The binder, an antibody Fv, covers a patch of a DUF3343 domain-containing protein from unclassified Bacillota where a helix turns through a short loop into a strand, with a second helix alongside. This surface mixes aromatic rings, small residues and charged side chains.

Target sequence: MFSYLFTFRSQTAAQSGRRILYEAGLWTQLRRAPQEVSSLGCTWGVYVEGADGVHAAQLLRAWSSPVSGAYRVHPNGFLEKAQL

Starting design: VH: DVQLQESGPSLVKPSQTLSLTCSVTGDSVSDQYWSWIRKFPGNRLEYMGYVDFDGNTYYNPSLKSRISITRDTSKNQYYLDLNSVTTEDTATYYCANGPLRYWGQGTLVTVSA VL: DIVLTQSPATLSVTPGNSVSLSCRASQSVDVFLHWYQQKSHESPRLLIKAATILQSGIPSRFSGSGSGTDFTLSINSVETEDFGMYFCQQGGGSNKTFGGGTKLEIK

Predicted structure:
Amino acid sequence: MFSYLFTFRSQTAAQSGRRILYEAGLWTQLRRAPQEVSSLGCTWGVYVEGADGVHAAQLLRAWSSPVSGAYRVHPNGFLEKAQL
Amino acid sequence: DVQLQESGPSLVKPSQTLSLTCSVTGDSVSDQYWSWIRKFPGNRLEYMGYVDFDGNTYYNPSLKSRISITRDTSKNQYYLDLNSVTTEDTATYYCANGPLRYWGQGTLVTVSA
Amino acid sequence: DIVLTQSPATLSVTPGNSVSLSCRASQSVDVFLHWYQQKSHESPRLLIKAATILQSGIPSRFSGSGSGTDFTLSINSVETEDFGMYFCQQGGGSNKTFGGGTKLEIK
């Protein structure tokens, strides 16, 4: 289940972040970010499995990926701002 | 969660094309990277290539002009075609997701006259 | 291309003892080194990703360490279900390669 969301200001940034996680062996999805967290209506998201959320944050920071936000994705779809 | 299942012939004659299908459930073929791997007799694993979420492909240079990996997003399947096979292509063939976390059960393909 | 050399080729161990398996890369792969187990007649199973990250559902007796060129898979207190082949794998991008494997067998 994809329980973490990392947002990016462009699709290119999100794809680059996704590639870092893919190289590390993490399973992810790339989608348009939900409207409630889209600062410009063009925000993109990389969804990560719950067990990998902390590791994903560490990897993205280590490779200086330009993450704009991080969120816990609840089963009902509610996005809780995450401190990772 | 994600399940992959290989299907195709178990016996192929030399010089023919080996064609395999991977059927995917629990995720969309169009949203992900999808891989083919094979295991030779003697436990040697070889990564064959992938198709990514944009439809771009990577092929192992050792297979370059012989391999094709394609997908059909409407059927949620992706495919391996390996041309001009020889007995050295006898192996167990696996489909897997991009990071090689989810694997099919594998299918033994024997190339023999 | 990056060559992964696994050692030893075969490792005999009595259940309950601990072991370490080595994987050495011909050039740096940073932390992008993964470990798989394959038992007879089964598909490979991901154990460790990115050198140190234990895959969900894998017992905690498995751990990984290393970066750059030298990597280790450790199994603390080997159990009978742990016998089989172990492979390291590098590359997340286009060019993936596997090590030759280590066979873990009962002593």
């Amino acid at each position: 289940m994809f329980s973490y969301l990392f947002t990016f200001r462009s699709q290119t940034a999100a794809q680059s972040g996704r590639r870092i996680l893919y190289e590390a062996g993490l399973w992810t999805q790339l989608r348009r970010a939900p409207q409630e967290v889209s600062s410009l209506g063009c925000t993109w998201g990389v969804y990560v499995e719950g067990a990998d959320g902390v590791h994903a944050a560490q990897l993205l920071r280590a490779w200086s990926s330009p993450v704009s936000g991080a969120y816990r994705v609840h089963p009902n779809g509610f996005l809780e701002k995450a401190q990772l | 969660d994600v399940q992959l299942q290989e299907s195709g012939p178990s016996l192929v004659k030399p010089s023919q094309t080996l064609s395999l299908t991977c059927s995917v459930t629990g995720d969309s073929v169009s949203d992900q990277y999808w891989s083919w791997i094979r295991k030779f007799p003697g436990n040697r694993l070889e990564y064959m290539g992938y198709v990514d979420f944009d439809g771009n492909t990577y092929y192992n240079p050792s297979l370059k002009s012989r391999i094709s990996i394609t997908r059909d997003t409407s059927k949620n399947q992706y495919y391996l075609d390996l041309n001009s096979v020889t007995t050295e292509d006898t192996a167990t063939y696996y489909c897997a997701n991009g990071p090689l976390r989810y694997w099919g059960q594998g299918t033994l393909v024997t190339v023999s006259a | 291309d990056i060559v992964l050399t696994q050692s030893p080729a075969t490792l005999s161990v009595t259940p309950g003892n601990s072991v370490s398996l080595s994987c050495r890369a011909s050039q740096s792969v940073d932390v992008f080194l993964h470990w798989y187990q394959q038992k007879s007649h089964e598909s490979p199973r991901l154990l460790i990703k990115a050198a140190t990250i234990l895959q969900s559902g894998i017992p905690s007796r498995f751990s990984g360490s290393g970066s750059g060129t030298d990597f280790t898979l450790s199994i603390n207190s080997v159990e009978t279900e742990d016998f089989g082949m172990y492979f390291c794998q590098q590359g997340g991008g286009s060019n993936k390669t596997f090590g030759g494997g280590t066979k873990l067998e009962i002593k």

Nothing here is measured in an assay: all structures and effects on binding are computed predictions. Binder residues are labeled heavy or light and numbered sequentially along each chain; unlabeled residues belong to the target. The parent sequence is the best design at each point.

## Variant 1: light I53M

Light Ile53, in CDR-L2, rests against target His55. Introduce I53M and what you get is no real shift in predicted binding. Methionine keeps His55 and also reaches Leu26, apparently to little benefit. The parent sequence stays.

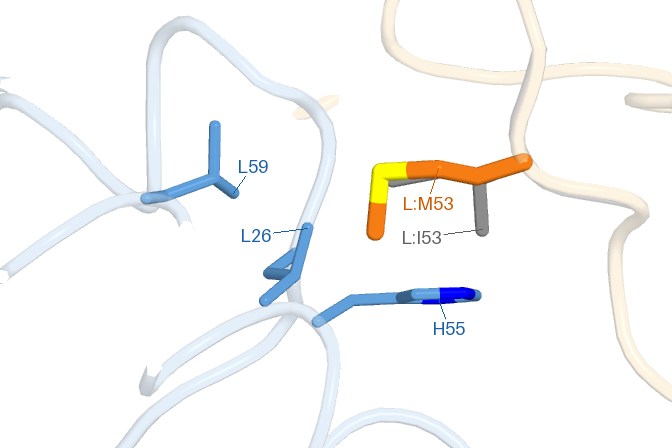
Light I53M, with the old side chain gray, the new one orange, and target Leu26, His55 and Leu59 blue. Only one of the repeated predictions is pictured each time, with dashes for its possible hydrogen bonds; the description keeps to bonds found in a majority of the models.

## Variant 2: light I53L

The same isoleucine beside target His55 becomes leucine. I53L is predicted to be neutral for binding and is not kept. Leucine still meets His55, while heavy Phe53 loses Gln15. The position seems to accept hydrophobic side chains of different shapes.

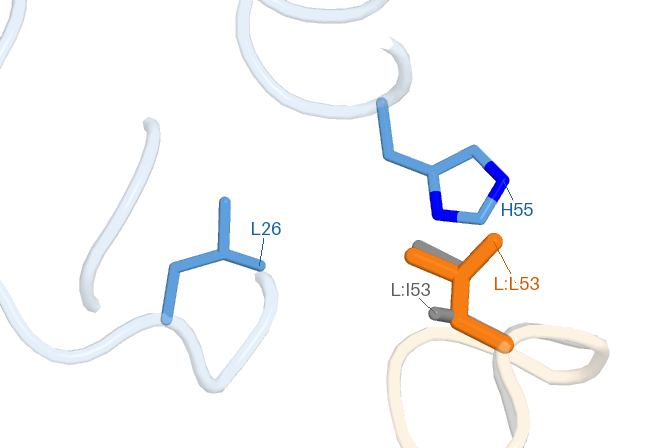
Light I53L beside target Leu26 and His55.

## Variant 3: heavy D52E

Heavy Asp52, in CDR-H2, has no stable contact with the target. With D52E, the design is predicted to rank above the parent sequence as a binder, and replaces it.

Glutamate makes no lasting contact either. Elsewhere, heavy Tyr102 settles against Glu49, heavy Phe53 leaves Gln15 and Arg18, and heavy Arg101 loses its salt bridge to Glu49. These changes do not explain the gain.

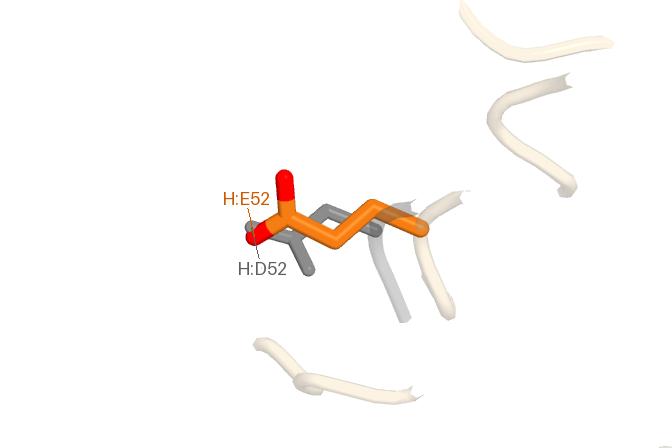
Heavy D52E, with no target residue near enough to draw.

## Variant 4: heavy Y33N and P99I

Heavy Tyr33, in CDR-H1, lies against Arg18 and Tyr22, and heavy Pro99, in CDR-H3, covers Tyr22, Gly25, Leu26 and Trp27. The prediction for this pair, in summary: a neutral change, not carried forward.

Asparagine retains only Tyr22, while isoleucine covers the same patch as proline. Target Trp27 trades packing with heavy Trp34 and Asn97 for heavy Val2 and Asp27, so gains and losses may cancel.

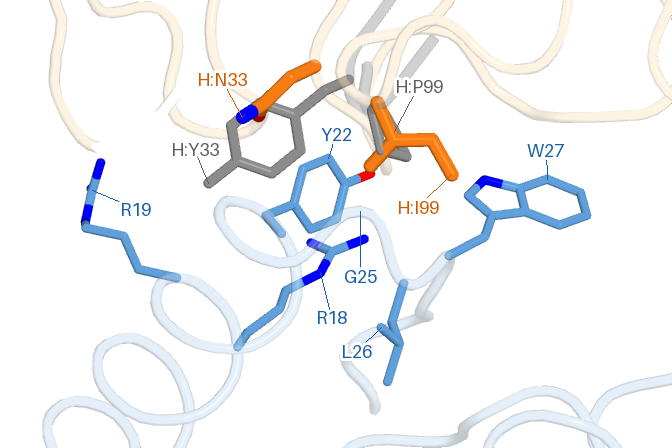
Heavy Y33N and P99I with target Arg18, Tyr22, Trp27 and their neighbors.

## Variant 5: light G91L

Light Gly91, in CDR-L3, only grazes Glu23. The computed verdict on G91L is a greatly impaired binder, and the parent sequence stands.

Leucine reaches Tyr22, but heavy Asp27 loses its hydrogen bond to Trp27, and heavy Asp31 and Gln32 lose theirs to Arg18. The added bulk probably shifts the target and disturbs CDR-H1. A new local contact can cost more elsewhere than it earns.

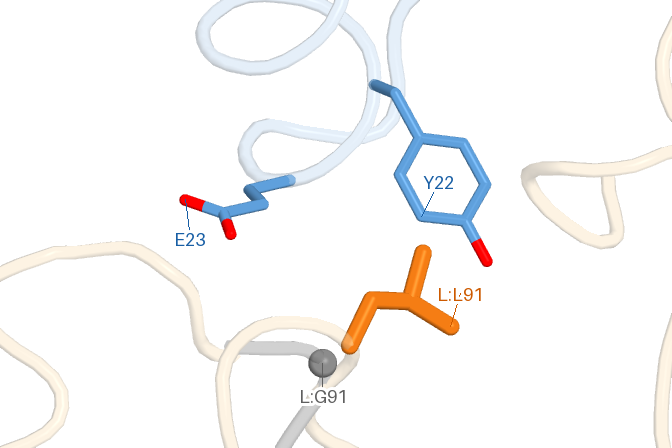
Light G91L near target Tyr22 and Glu23.

## Variant 6: heavy Y102A with light K49L, A50S and K96N

Heavy Tyr102 lies against Trp27 and hydrogen-bonds to Glu49. Light Lys49, a framework residue, crosses Gly25 and Leu26 and forms a salt bridge with target Asp52. Light Ala50 touches Ala24, and light Lys96 hydrogen-bonds to Tyr22.

Introduce all four substitutions and what you get is a steep decline in predicted binding, so none is kept. The binder can no longer be placed reliably. Removing several polar partners is a plausible cause, but no single substitution can be blamed.

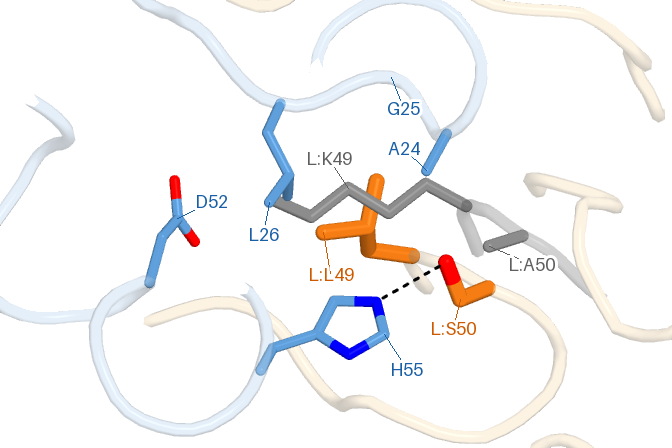
Light K49L and A50S near target Ala24, Gly25, Leu26, Asp52 and His55.

## Variant 7: heavy Y33W, Y50Q and N56D with light I53M

Heavy Tyr33 contacts Arg18 and Tyr22, heavy Tyr50 brushes Arg19 and Tyr22, heavy Asn56 has no steady target partner, and light Ile53 meets His55. The combination is predicted to be favorable for binding and becomes the parent sequence.

Tryptophan offers Arg18 and Tyr22 a broader ring, glutamine hydrogen-bonds to Tyr22, and methionine adds Leu59, while aspartate stays unengaged. Better packing may outweigh the loss of heavy Asp31's salt bridge to Arg31. Credit cannot be assigned, though I53M alone is neutral in variant 1.

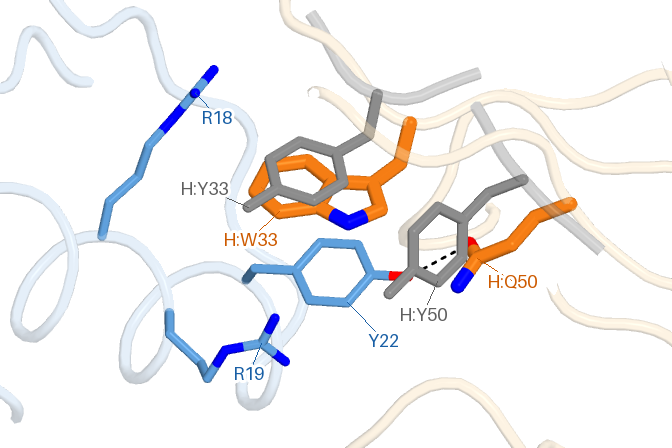
Heavy Y33W and Y50Q with target Arg18, Arg19 and Tyr22.

## Variant 8: light K49Q

Light Lys49 lies over Gly25 and Leu26 and pairs with target Asp52. With K49Q, the design is expected to rank far below the parent sequence as a binder, and is dropped.

No dependable binding geometry emerges. Glutamine is shorter than lysine and uncharged, which suggests that the salt bridge, together with lysine's reach, helps anchor the complex.

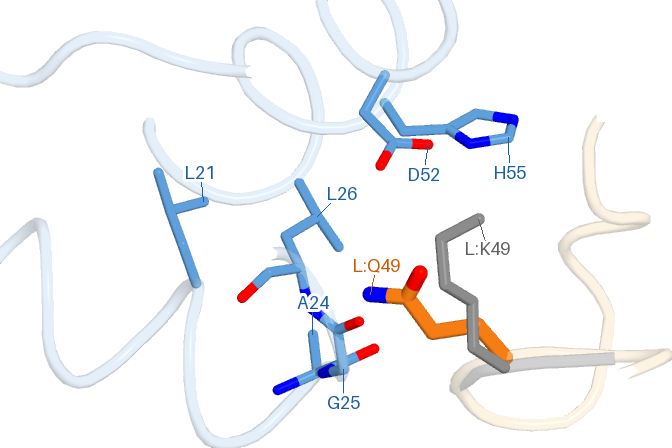
Light K49Q laid onto the earlier design's pose, near target Gly25, Leu26, Asp52 and their neighbors.

## Variant 9: light F32Y and S56I

Light Phe32, in CDR-L1, nestles among Glu23, Ala24 and Trp63, while light Ser56 skims Ala51. In summary, the pair is a predicted setback and is not kept.

Isoleucine settles on Ala51, but tyrosine retains only Ala24, and heavy Asp27 and Tyr102 lose interactions with Trp27. The added hydroxyl may fit poorly beside Trp63, although neither substitution is tested alone.

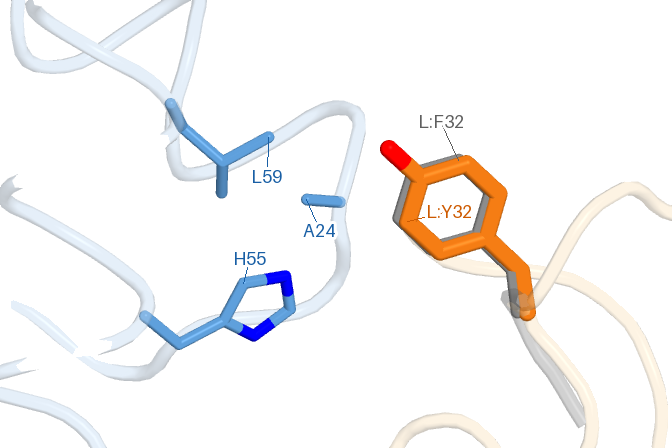
Light F32Y, with the old binder laid onto the new pose, near target Ala24, His55 and Leu59.

## Variant 10: heavy Q50A

Heavy Gln50, in CDR-H2, hydrogen-bonds to Tyr22. The modelled verdict on Q50A is an equivalent binder, so glutamine stays. Alanine loses the contact, while heavy Arg101 regains its salt bridge to Glu49. The hydrogen bond appears either dispensable or easily compensated.

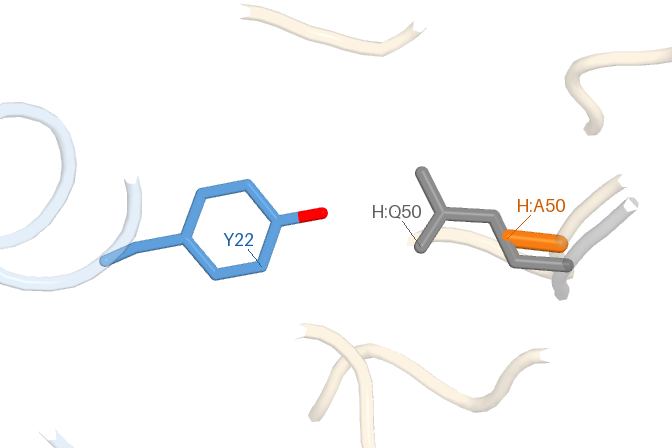
Heavy Q50A beside target Tyr22.

## Variant 11: light A50V and L54I

In CDR-L2, light Ala50 sits against Ala24 and light Leu54 just reaches His55. Introduce A50V and L54I and predicted binding falls sharply, leaving the parent sequence in place.

Neither new residue holds a target contact, and light Phe32 loses Glu23 and Trp63, even as heavy Glu52 and Arg101 gain salt bridges. Branched valine may be too large for the space at Ala24, pushing this part of the light chain away.

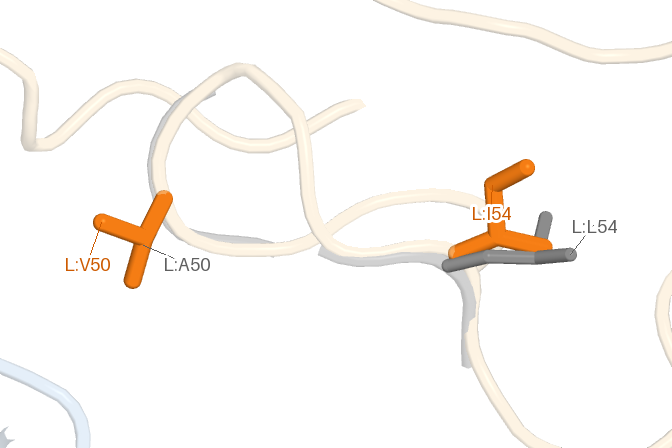
Light A50V and L54I, with the old binder laid onto the new pose and no target residue near enough to draw.

## Variant 12: heavy D27V with light G92K

Heavy Asp27, in CDR-H1, hydrogen-bonds to target Trp27 and Gln29, and light Gly92, in CDR-L3, grazes Glu23. The pair is computed to be favorable for binding and enters the parent sequence.

Valine replaces the hydrogen bonds with packing against Trp27, and heavy Pro99 picks up Leu26. Lysine still only grazes Glu23. A nonpolar neighbor may suit the tryptophan ring, and lysine may attract the glutamate from a distance, but their contributions cannot be separated.

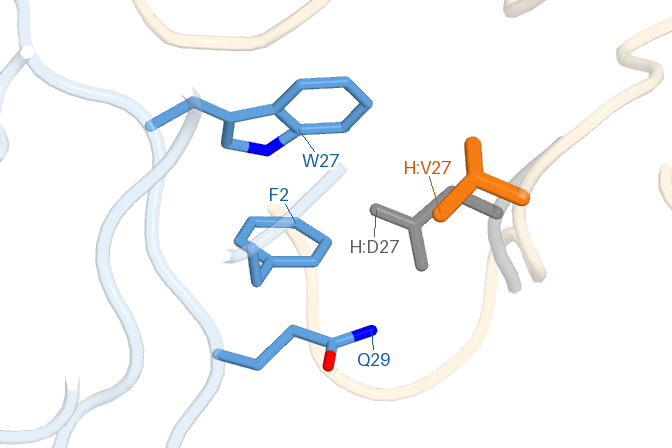
Heavy D27V with target Phe2, Trp27 and Gln29.

## Variant 13: heavy Q50E with light K49R, L54V and S94M

Heavy Gln50 hydrogen-bonds to Tyr22, and light Ser94 to Arg19. Light Lys49 touches Leu26 and pairs with target Asp52, while light Leu54 brushes His55. With these substitutions, the design is predicted to rank far below the parent sequence and is set aside.

Glutamate keeps the Tyr22 bond, and arginine keeps the salt bridge while adding Ala24 and Gly25. Valine leaves His55, and methionine loses the Arg19 bond. That lost bond, arginine's bulk or the new negative charge could contribute, but the contacts do not account for so large a drop.

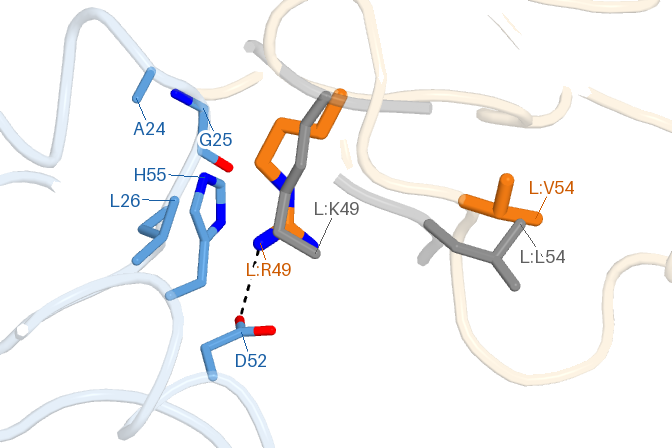
Light K49R and L54V near target Ala24, Gly25, Leu26, Asp52 and His55.

## Variant 14: light L54I

Light Leu54 has only glancing contact with His55. L54I is expected to be neutral for binding and is not adopted. Isoleucine touches His55 just as faintly. This points to A50V as the likely problem in variant 11, although the parent sequences differ.

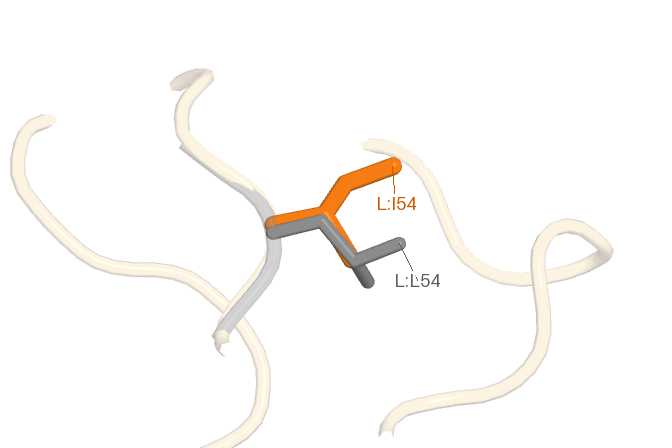
Light L54I, with no target residue close enough to show.

## Variant 15: heavy N97Y and Y102L with light A50P and L54T

Heavy Asn97 and Tyr102 both contact Trp27, and the tyrosine also hydrogen-bonds to Glu49. Light Ala50 meets Ala24, and light Leu54 skims His55. The predicted verdict is a severely impaired binder, so the parent sequence stays.

The modelled placement is too uncertain to give new contacts. Disruption around Trp27 or Ala24 is plausible, but the cause is unresolved.

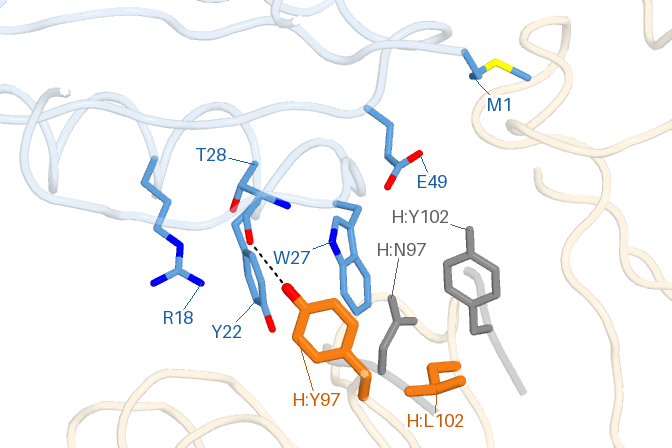
Heavy N97Y and Y102L near target Tyr22, Trp27, Glu49 and their neighbors.

## What the predictions favor

The best design is variant 12, predicted to bind far better than the start. It carries heavy D27V, Y33W, Y50Q, D52E and N56D, with light I53M and G92K.

Final design: VH: DVQLQESGPSLVKPSQTLSLTCSVTGVSVSDQWWSWIRKFPGNRLEYMGQVEFDGDTYYNPSLKSRISITRDTSKNQYYLDLNSVTTEDTATYYCANGPLRYWGQGTLVTVSA VL: DIVLTQSPATLSVTPGNSVSLSCRASQSVDVFLHWYQQKSHESPRLLIKAATMLQSGIPSRFSGSGSGTDFTLSINSVETEDFGMYFCQQGKGSNKTFGGGTKLEIK

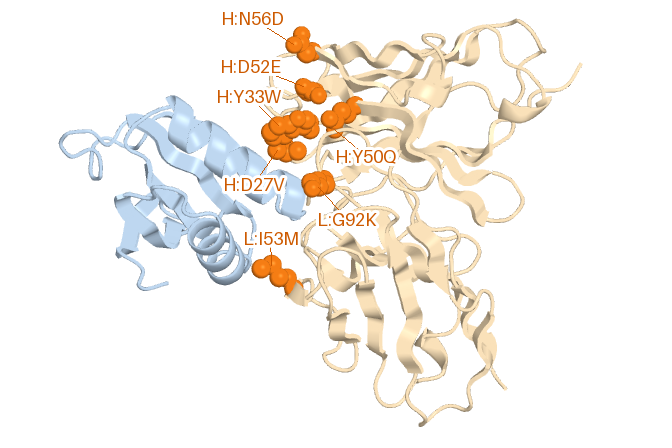
The final complex, with the target pale blue, the binder pale orange and side chains that differ from the start as orange spheres.

The predictions favor a heavy chain that surrounds the target's aromatic rings. Heavy Val2, Val27, Gln32, Trp34, Asn97, Pro99 and Tyr102 gather around target Trp27, with the tyrosine also bonding to Glu49. Heavy Trp33 spans Arg18 and Tyr22, supported by hydrogen bonds from heavy Asp31 and Gln32 and light Lys96. Glutamate is favored over aspartate at heavy 52 for reasons that remain unclear.

On the light chain, they favor lysine at 49 facing target Asp52 and glycine at 91, both supported by single substitutions. Less directly, they favor a small alanine at light 50 against Ala24 and phenylalanine at light 32 against Trp63. Light 53 accepts several hydrophobic side chains, light 54 accepts isoleucine, and heavy 50 accepts alanine.

The predictions argue against neutralizing light Lys49, adding bulk at light 50 or 91, and replacing several central contact residues at once.